The target is SixA, a bacterial phosphohistidine phosphatase. The site lies mainly on its C-terminal strands and loops, together with a neighbouring helix, and mixes hydrophobic side chains, charged residues and exposed backbone.

Target sequence: MRLYLLRHGEADWPGWKEADDERPLTKAGRKEMHQVGEFLAALRVRPDVILTSPLPRAAQTADIAAEHLKVRASEEKLLAPGFRAEELTCLRRKYPQQVLMLVGHEPDFTSVISALTGADLKLSKGGVALLEISGTKGKLLWLFPPKVAKI

Starting binder, an 89-residue helical miniprotein: DDDDEALESLLAAVGGSRDGLERAFTAPGDGGVVDVLERSLAAIREQARESGSPYLRRIARRYRRWVRLAKRLKRRVLREARRRARRRR

All structures and outcomes here come from computation, and no affinity has been measured. Each trial mutates the best design so far and is compared with it. Mutations always belong to the binder, and the residues they touch belong to the target.

## Trial 1: E5H, R39N, L56I, Y63M

Binder R39 hydrogen-bonds to the backbone of target L140 and L141, and Y63 to that of L143. L56 rests on target F39 and A42, while E5 grazes K147. The variant should bind much less tightly than the starting design.

N39 and M63 make none of those hydrogen bonds, and I56 loses target F39. Asparagine is probably too short to reach the strand's backbone, though the damage may be shared.

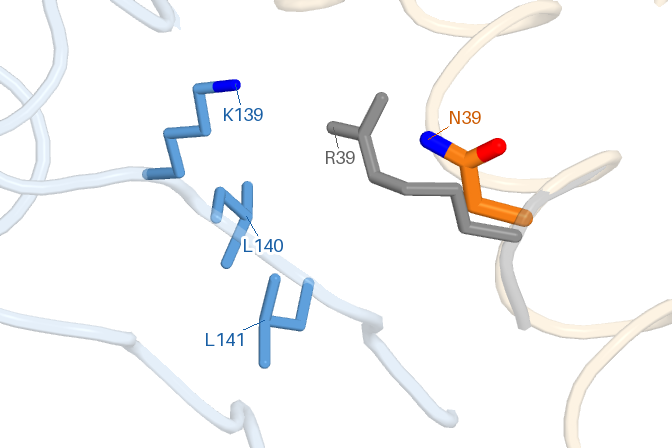
R39N beside target K139, L140 and L141, with the old side chain gray, the new one orange and target residues blue. In every panel, a dashed line is a polar contact in that particular model; the text goes by what most predictions agree on, which may be fewer bonds.

## Trial 2: A27G, V36N, I44F, Q47M

Binder V36 sits against target L121, L140 and W142, I44 against F39 and F144, and Q47 against L43 and R44. A27 brushes the loop around target A119. The binding prediction is a loss.

F44 adds target W142, but N36 loses it and M47 leaves R44. A polar amide probably suits the hydrophobic patch under position 36 poorly.

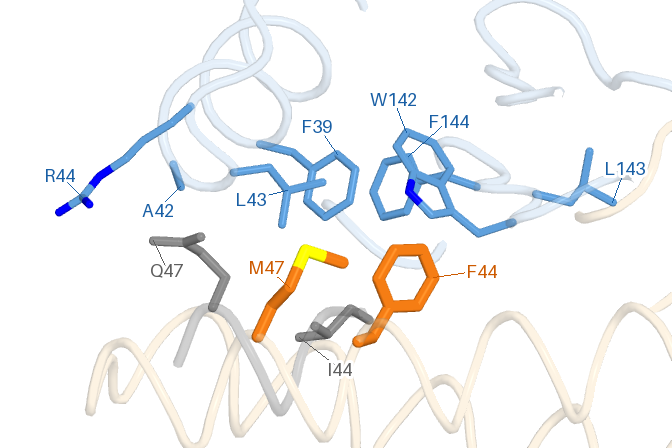
I44F and Q47M near target F39, L43, R44, W142 and F144.

## Trial 3: E5V, R39H, S40A, Y63Q

Besides E5, R39 and Y63, this trial changes binder S40, which touches target W142 and F144 and hydrogen-bonds to the L143 backbone. The resulting binder is predicted to grip less firmly.

H39 keeps only the bond to target L141. Neither A40 nor Q63 bonds to L143, and Q63 leaves F144, so a weaker hold along the strand is a plausible cause.

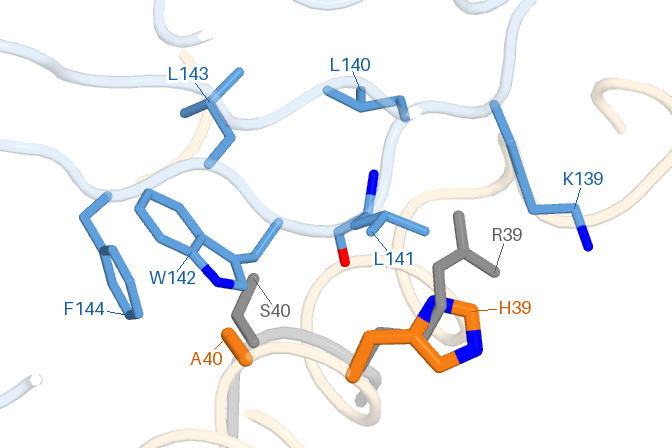
R39H and S40A along target K139 to F144.

## Trial 4: R39F, Y55A, R58H, Y63W

Binder Y55 lies on target F39 and A42, and R58 on I151, while R39 and Y63 bond to the strand. With these mutations, predicted affinity falls sharply.

At position 39, phenylalanine touches target L141 but cannot donate a side-chain hydrogen bond. A55 leaves the target helix, and W63 trades the L143 bond for contact with P145. The extra aromatic surface apparently does not compensate.

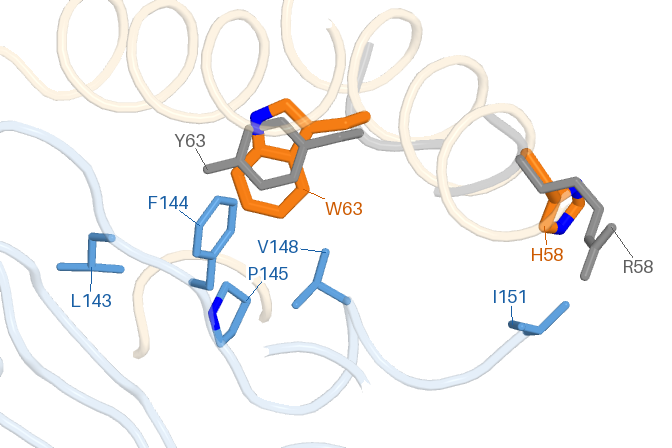
Y63W and R58H near target L143, F144, P145, V148 and I151.

## Trial 5: L10Q, D30W, R39Y, R62D

Binder D30 forms a salt bridge with target K139, and R62, like R39, bonds to target backbone, here at K150. L10 has no stable partner. The variant should bind far less tightly.

Y39 only skims the strand, W30 lies on target T117 and K139, and D62 touches I151. Losing the backbone bonds of both arginines probably outweighs this new packing.

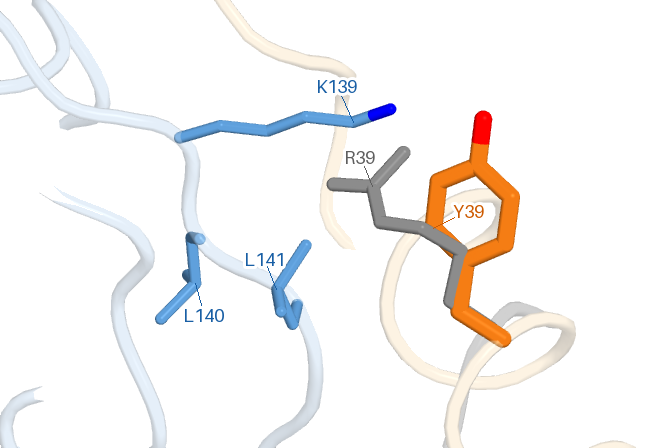
R39Y beside target K139, L140 and L141.

## Trial 6: L10I, A13R, A27V, L56R

Of these binder residues, only L56 is firmly engaged, on target F39 and A42. A13 and A27 graze the loop spanning target G118 to K122. The prediction is a large loss.

The complex cannot be placed with confidence, so new contacts are unknown. A charged arginine on the hydrophobic face of the target helix is one possible cause.

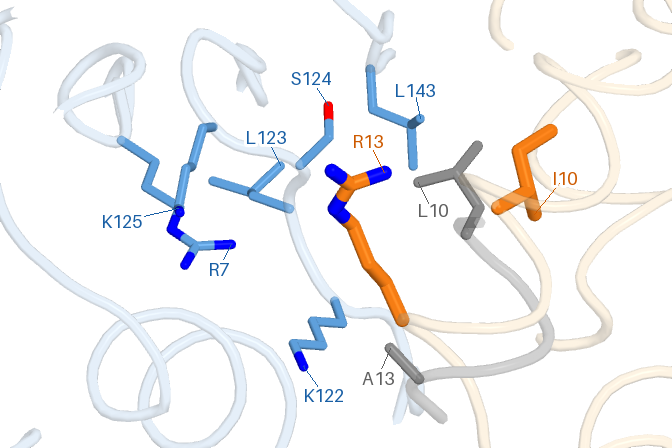
A13R and L10I near target K122, L123, S124 and L143.

## Trial 7: L10V, I44R, R62F, Y63I

Binder I44 and Y63 both contact target F144, R62 bonds to the K150 backbone, and L10 is unengaged. These mutations yield a binder expected to grip much less firmly.

Again no reliable arrangement emerges. Arginine at 44 would put a charge against two target phenylalanines, and phenylalanine at 62 could not keep the backbone bond, but these explanations are conjecture.

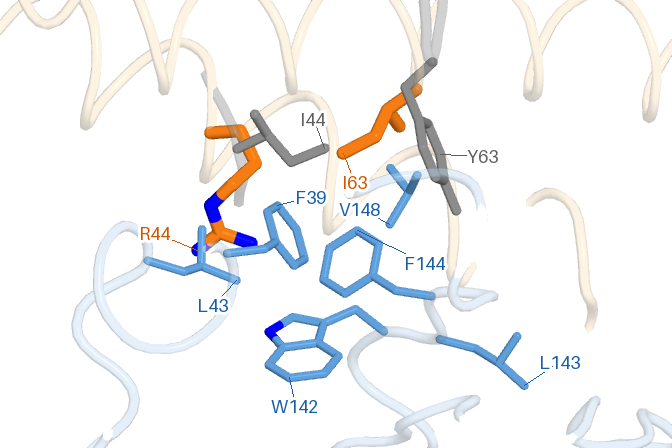
I44R and Y63I, laid onto the earlier design's pose, near target F39, L43, F144 and V148.

## Trial 8: A6V, A13L, V36T, R39W

Binder A6 is free of the target and A13 barely reaches K122, whereas V36 and R39 both lie on the strand. Modelled affinity falls.

L13 gains a backbone bond with target K122 and contact with L143. However, T36 loses L121, and W39 covers the strand without bonding to it. Covering this surface seems a poor substitute for hydrogen bonding.

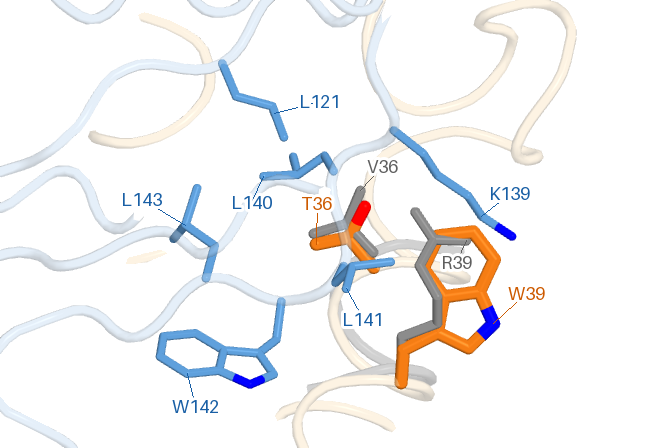
R39W and V36T near target L121 and K139 to L143.

## Trial 9: D2E, L10I, G31Q, Y55F

Binder D2 and L10 make no lasting contact, G31 grazes target A119, and Y55 lies on F39 and A42. The variant should bind more tightly, and it becomes the best design so far, with all four mutations carried forward.

I10 rests on target L143 and P145 and forms a backbone-to-backbone bond with K122. Q31 reaches T117, A119, K139 and L140, bonding to the L140 backbone, while F55 keeps the tyrosine's partners. The new contacts at 10 and 31 are the likely source of the gain, though neither is tested alone.

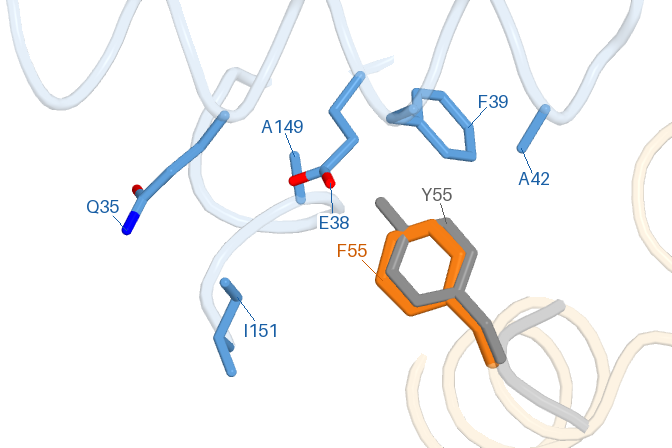
Y55F near target E38, F39, A42 and I151.

## Trial 10: E5S, L11F, I44Q, Q47L

Binder I44 now rests on target F144, and Q47 on L43 and R44. E5 and L11 graze target lysines. The computed outcome is a large loss.

L47 keeps its partners, but Q44 leaves target F144 and F11 finds no contact. As with arginine, a polar side chain at 44 probably mismatches the aromatic surface.

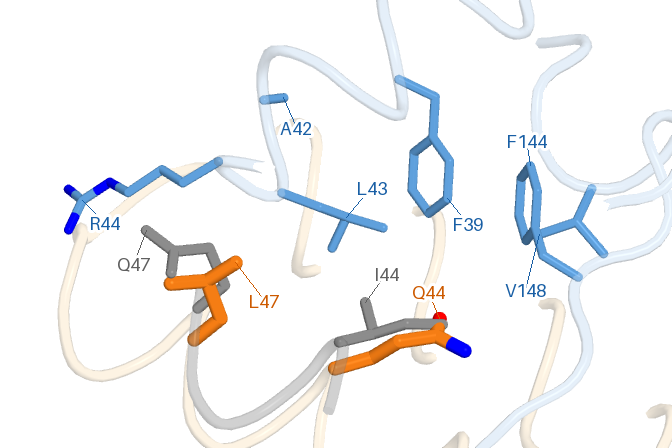
Q47L and I44Q near target F39, L43, R44 and F144.

## Trial 11: E2D, I44L, F55T, I59V

Binder I44 touches target F144, F55 and I59 both touch F39, and E2 is unengaged. The resulting binder is predicted to grip about as firmly, and the mutations are not kept.

L44 contacts both target phenylalanines, while T55 shifts to I151 and V59 to V148. The hydrophobic packing appears able to rearrange, and position 55 need not be aromatic in this combination.

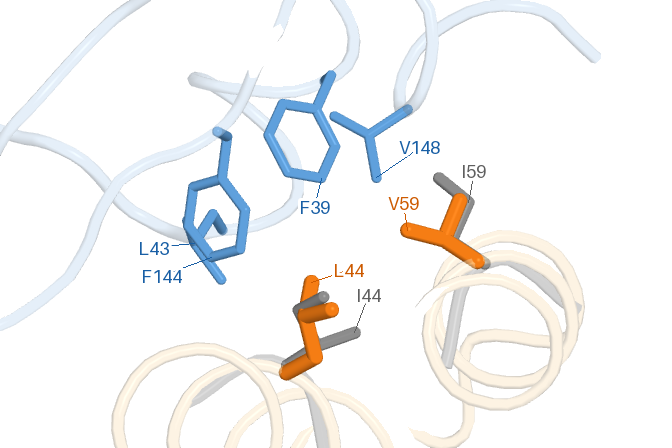
I44L and I59V near target F39, L43, F144 and V148.

## Trial 12: D4L, D30G, V33A, Q47E

Binder D30 pairs with target K139, V33 touches L121, Q47 lies on L43 and R44, and D4 has no partner. Predicted affinity rises, and this variant, with all four mutations, becomes the best design so far.

E47 keeps its packing and adds a salt bridge with target R44, a plausible reason for the gain. G30 gives up the K139 bridge and A33 barely reaches L121, so neither earlier contact seems essential.

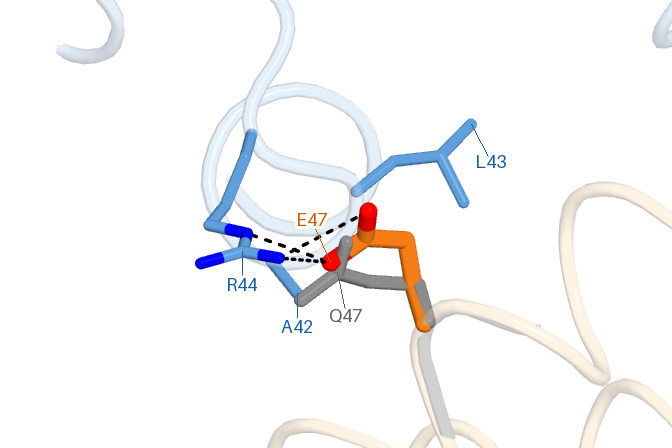
Q47E beside target A42, L43 and R44.

## Trial 13: I10A, A12V, R23W, A24F

Binder I10 engages target K122, L143 and P145. A12 and A24 touch target D120, with which R23 forms a salt bridge. The variant should bind much less tightly.

A10, V12 and W23 all lose contact, and F24 moves to target L121. Alanine is probably too small to replace I10, and nothing replaces the charge pair with D120.

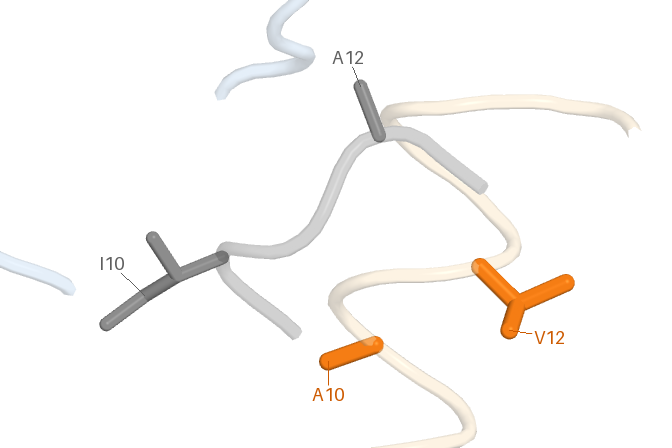
I10A and A12V, with the old binder laid onto the new pose and no target residue close enough to draw.

## Trial 14: R23N, R39K, E47L, Y63M

Binder R23 and E47 bridge to target D120 and R44, while R39 and Y63 bond to the strand. The prediction is a large loss.

Both bridges vanish, as does the bond from position 63. K39 keeps its charge but bonds only to target L140, which suggests that arginine's branched, hydrogen-donating tip matters more than charge.

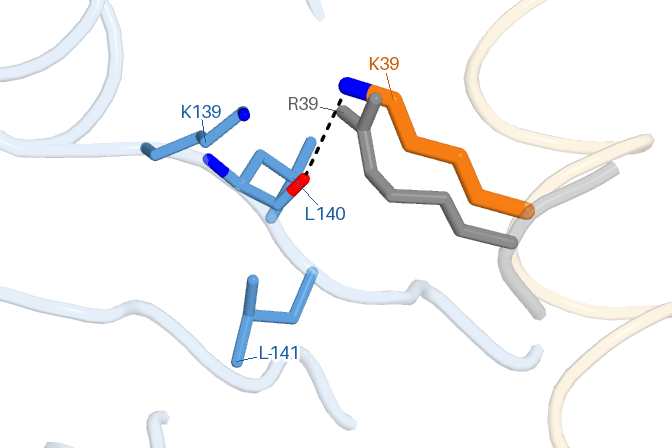
R39K beside target K139, L140 and L141.

## Trial 15: E8Q, L11W, Q31I, Y63M

Binder Q31 spans target T117, A119, K139 and L140, and Y63 covers F144 and V148. E8 and L11 brush K122. These mutations yield a binder expected to grip far less firmly.

I31 retains only target L140, M63 retains only V148, and I10 loses its bond with K122. Glutamine's longer, polar side chain probably fits the junction of loop and strand better.

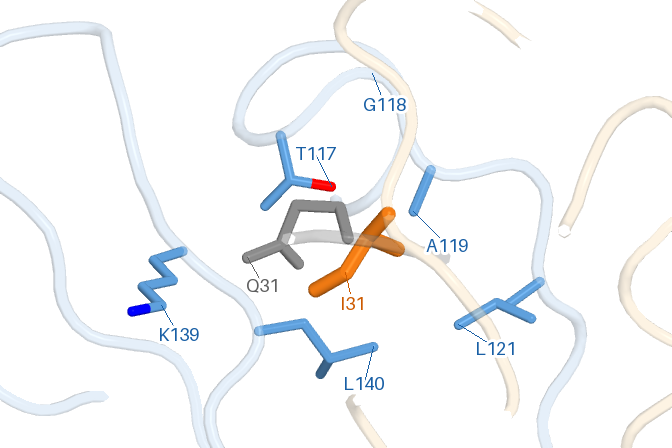
Q31I near target T117, A119, K139 and L140.

## Trial 16: S9D, Q31L, A33V, E47Q

Binder S9 skims target K122, S124 and P145, and A33 skims L121. Q31 spans loop and strand, and E47 pairs with target R44. Modelled affinity falls steeply.

V33 regains target L121, but L31 keeps only L140, Q47 lacks the salt bridge, and I10 disengages. The variant thus undoes contacts from both earlier improvements, which probably explains the drop.

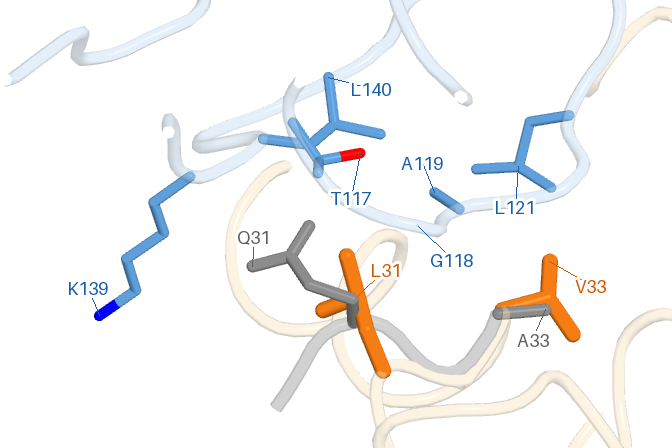
Q31L and A33V near target T117, A119, L121, K139 and L140.

## Trial 17: A12S, V14S, Y63F, L69R

Binder A12 touches target D120, Y63 bonds to L143 while covering F144 and V148, and V14 and L69 are unengaged. The variant should bind about as well, and it is not carried forward.

F63 keeps the packing without the hydrogen bond, and S14 gains a bond to target D120. The ring at 63 may matter more than its hydroxyl, although S14 could be masking a cost.

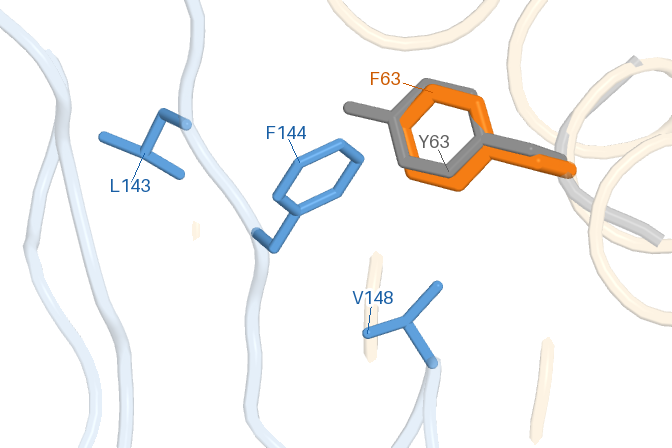
Y63F beside target L143, F144 and V148.

## Trial 18: R23Y, A24T, L56V, R62Y

Binder R23 and A24 engage target D120, L56 lies on F39 and A42, and R62 bonds to the backbone of K147 and K150. The computed outcome is a large loss.

The D120 contacts and the bonds from position 62 disappear, and I10 loosens. Like isoleucine before it, V56 loses target F39, suggesting that leucine's shape gives the necessary reach.

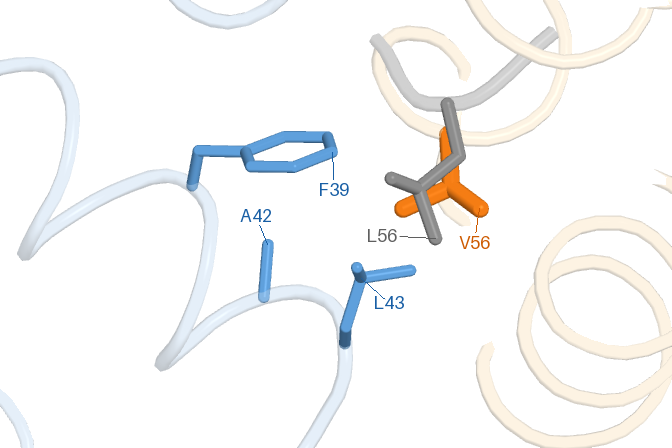
L56V near target F39, A42 and L43.

## Trial 19: S9T, L11R, A33T, E50L

Binder E50 forms a salt bridge with target R44, while S9, L11 and A33 make only glancing contacts. The resulting binder is predicted to grip less firmly.

T9 gains target P145 and T33 gains L121, but L50 loses its bridge. I10 also loses K122 and L143, and R23 its bridge to D120, so the cost may be partly indirect.

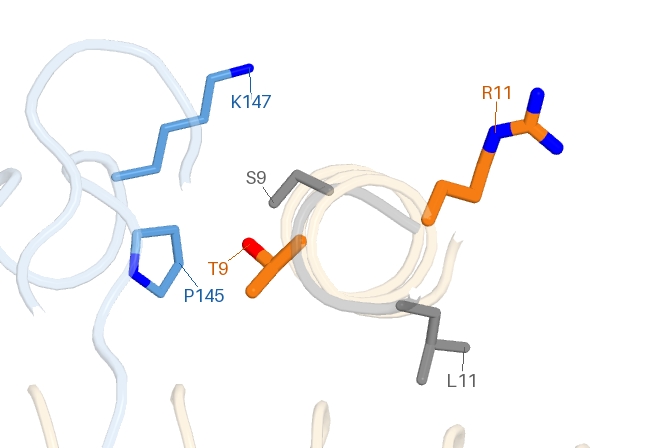
S9T and L11R near target P145 and K147, with the old binder laid onto the new pose.

## What the target asks of a binder

The best design overall comes from trial 12. It carries D2E, D4L, L10I, D30G, G31Q, V33A, Q47E and Y55F, has a confidently modelled interface, and is predicted to bind more tightly than the starting design.

Final sequence: DEDLEALESILAAVGGSRDGLERAFTAPGGQGAVDVLERSLAAIREEARESGSPFLRRIARRYRRWVRLAKRLKRRVLREARRRARRRR

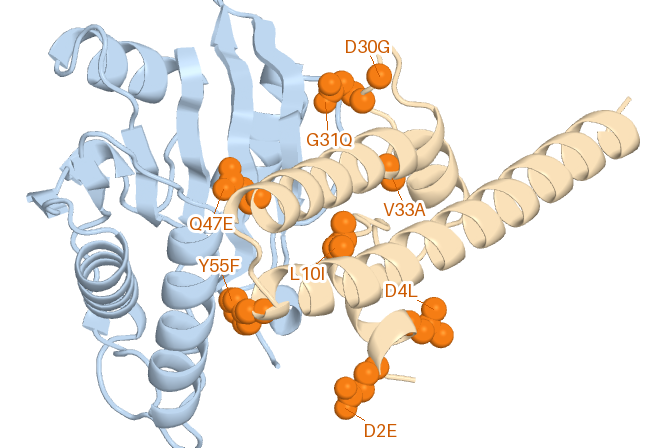
The final complex, with the target pale blue, the binder pale orange and the side chains that differ from the start as orange spheres.

Because every trial combines mutations, preferences at single positions remain inferences. The predictions favor hydrogen bonds to the target's exposed backbone, from binder R39 and S40 along L140 to L143, and from R62 near the C terminus. Every variant replacing R39 is predicted to bind less well, even though this arginine sits near the like charge of target K139.

They also favor hydrophobic cover: binder I10 on target L143 and P145, V36 on L140 and W142, isoleucine or leucine at 44 on F144, L56 on F39, and tyrosine or phenylalanine at 63. Around this core, the favored binder residues are glutamine at 31, R23 opposite target D120, and glutamates at 47 and 50 opposite target R44. Binder positions 30, 33, 55 and 59 appear more tolerant.

The changes to avoid are polar or charged side chains at binder positions 36, 44 and 56, aliphatic replacements for Q31, and mutations that exchange the bonds of R23, R39 or R62 for bulk alone.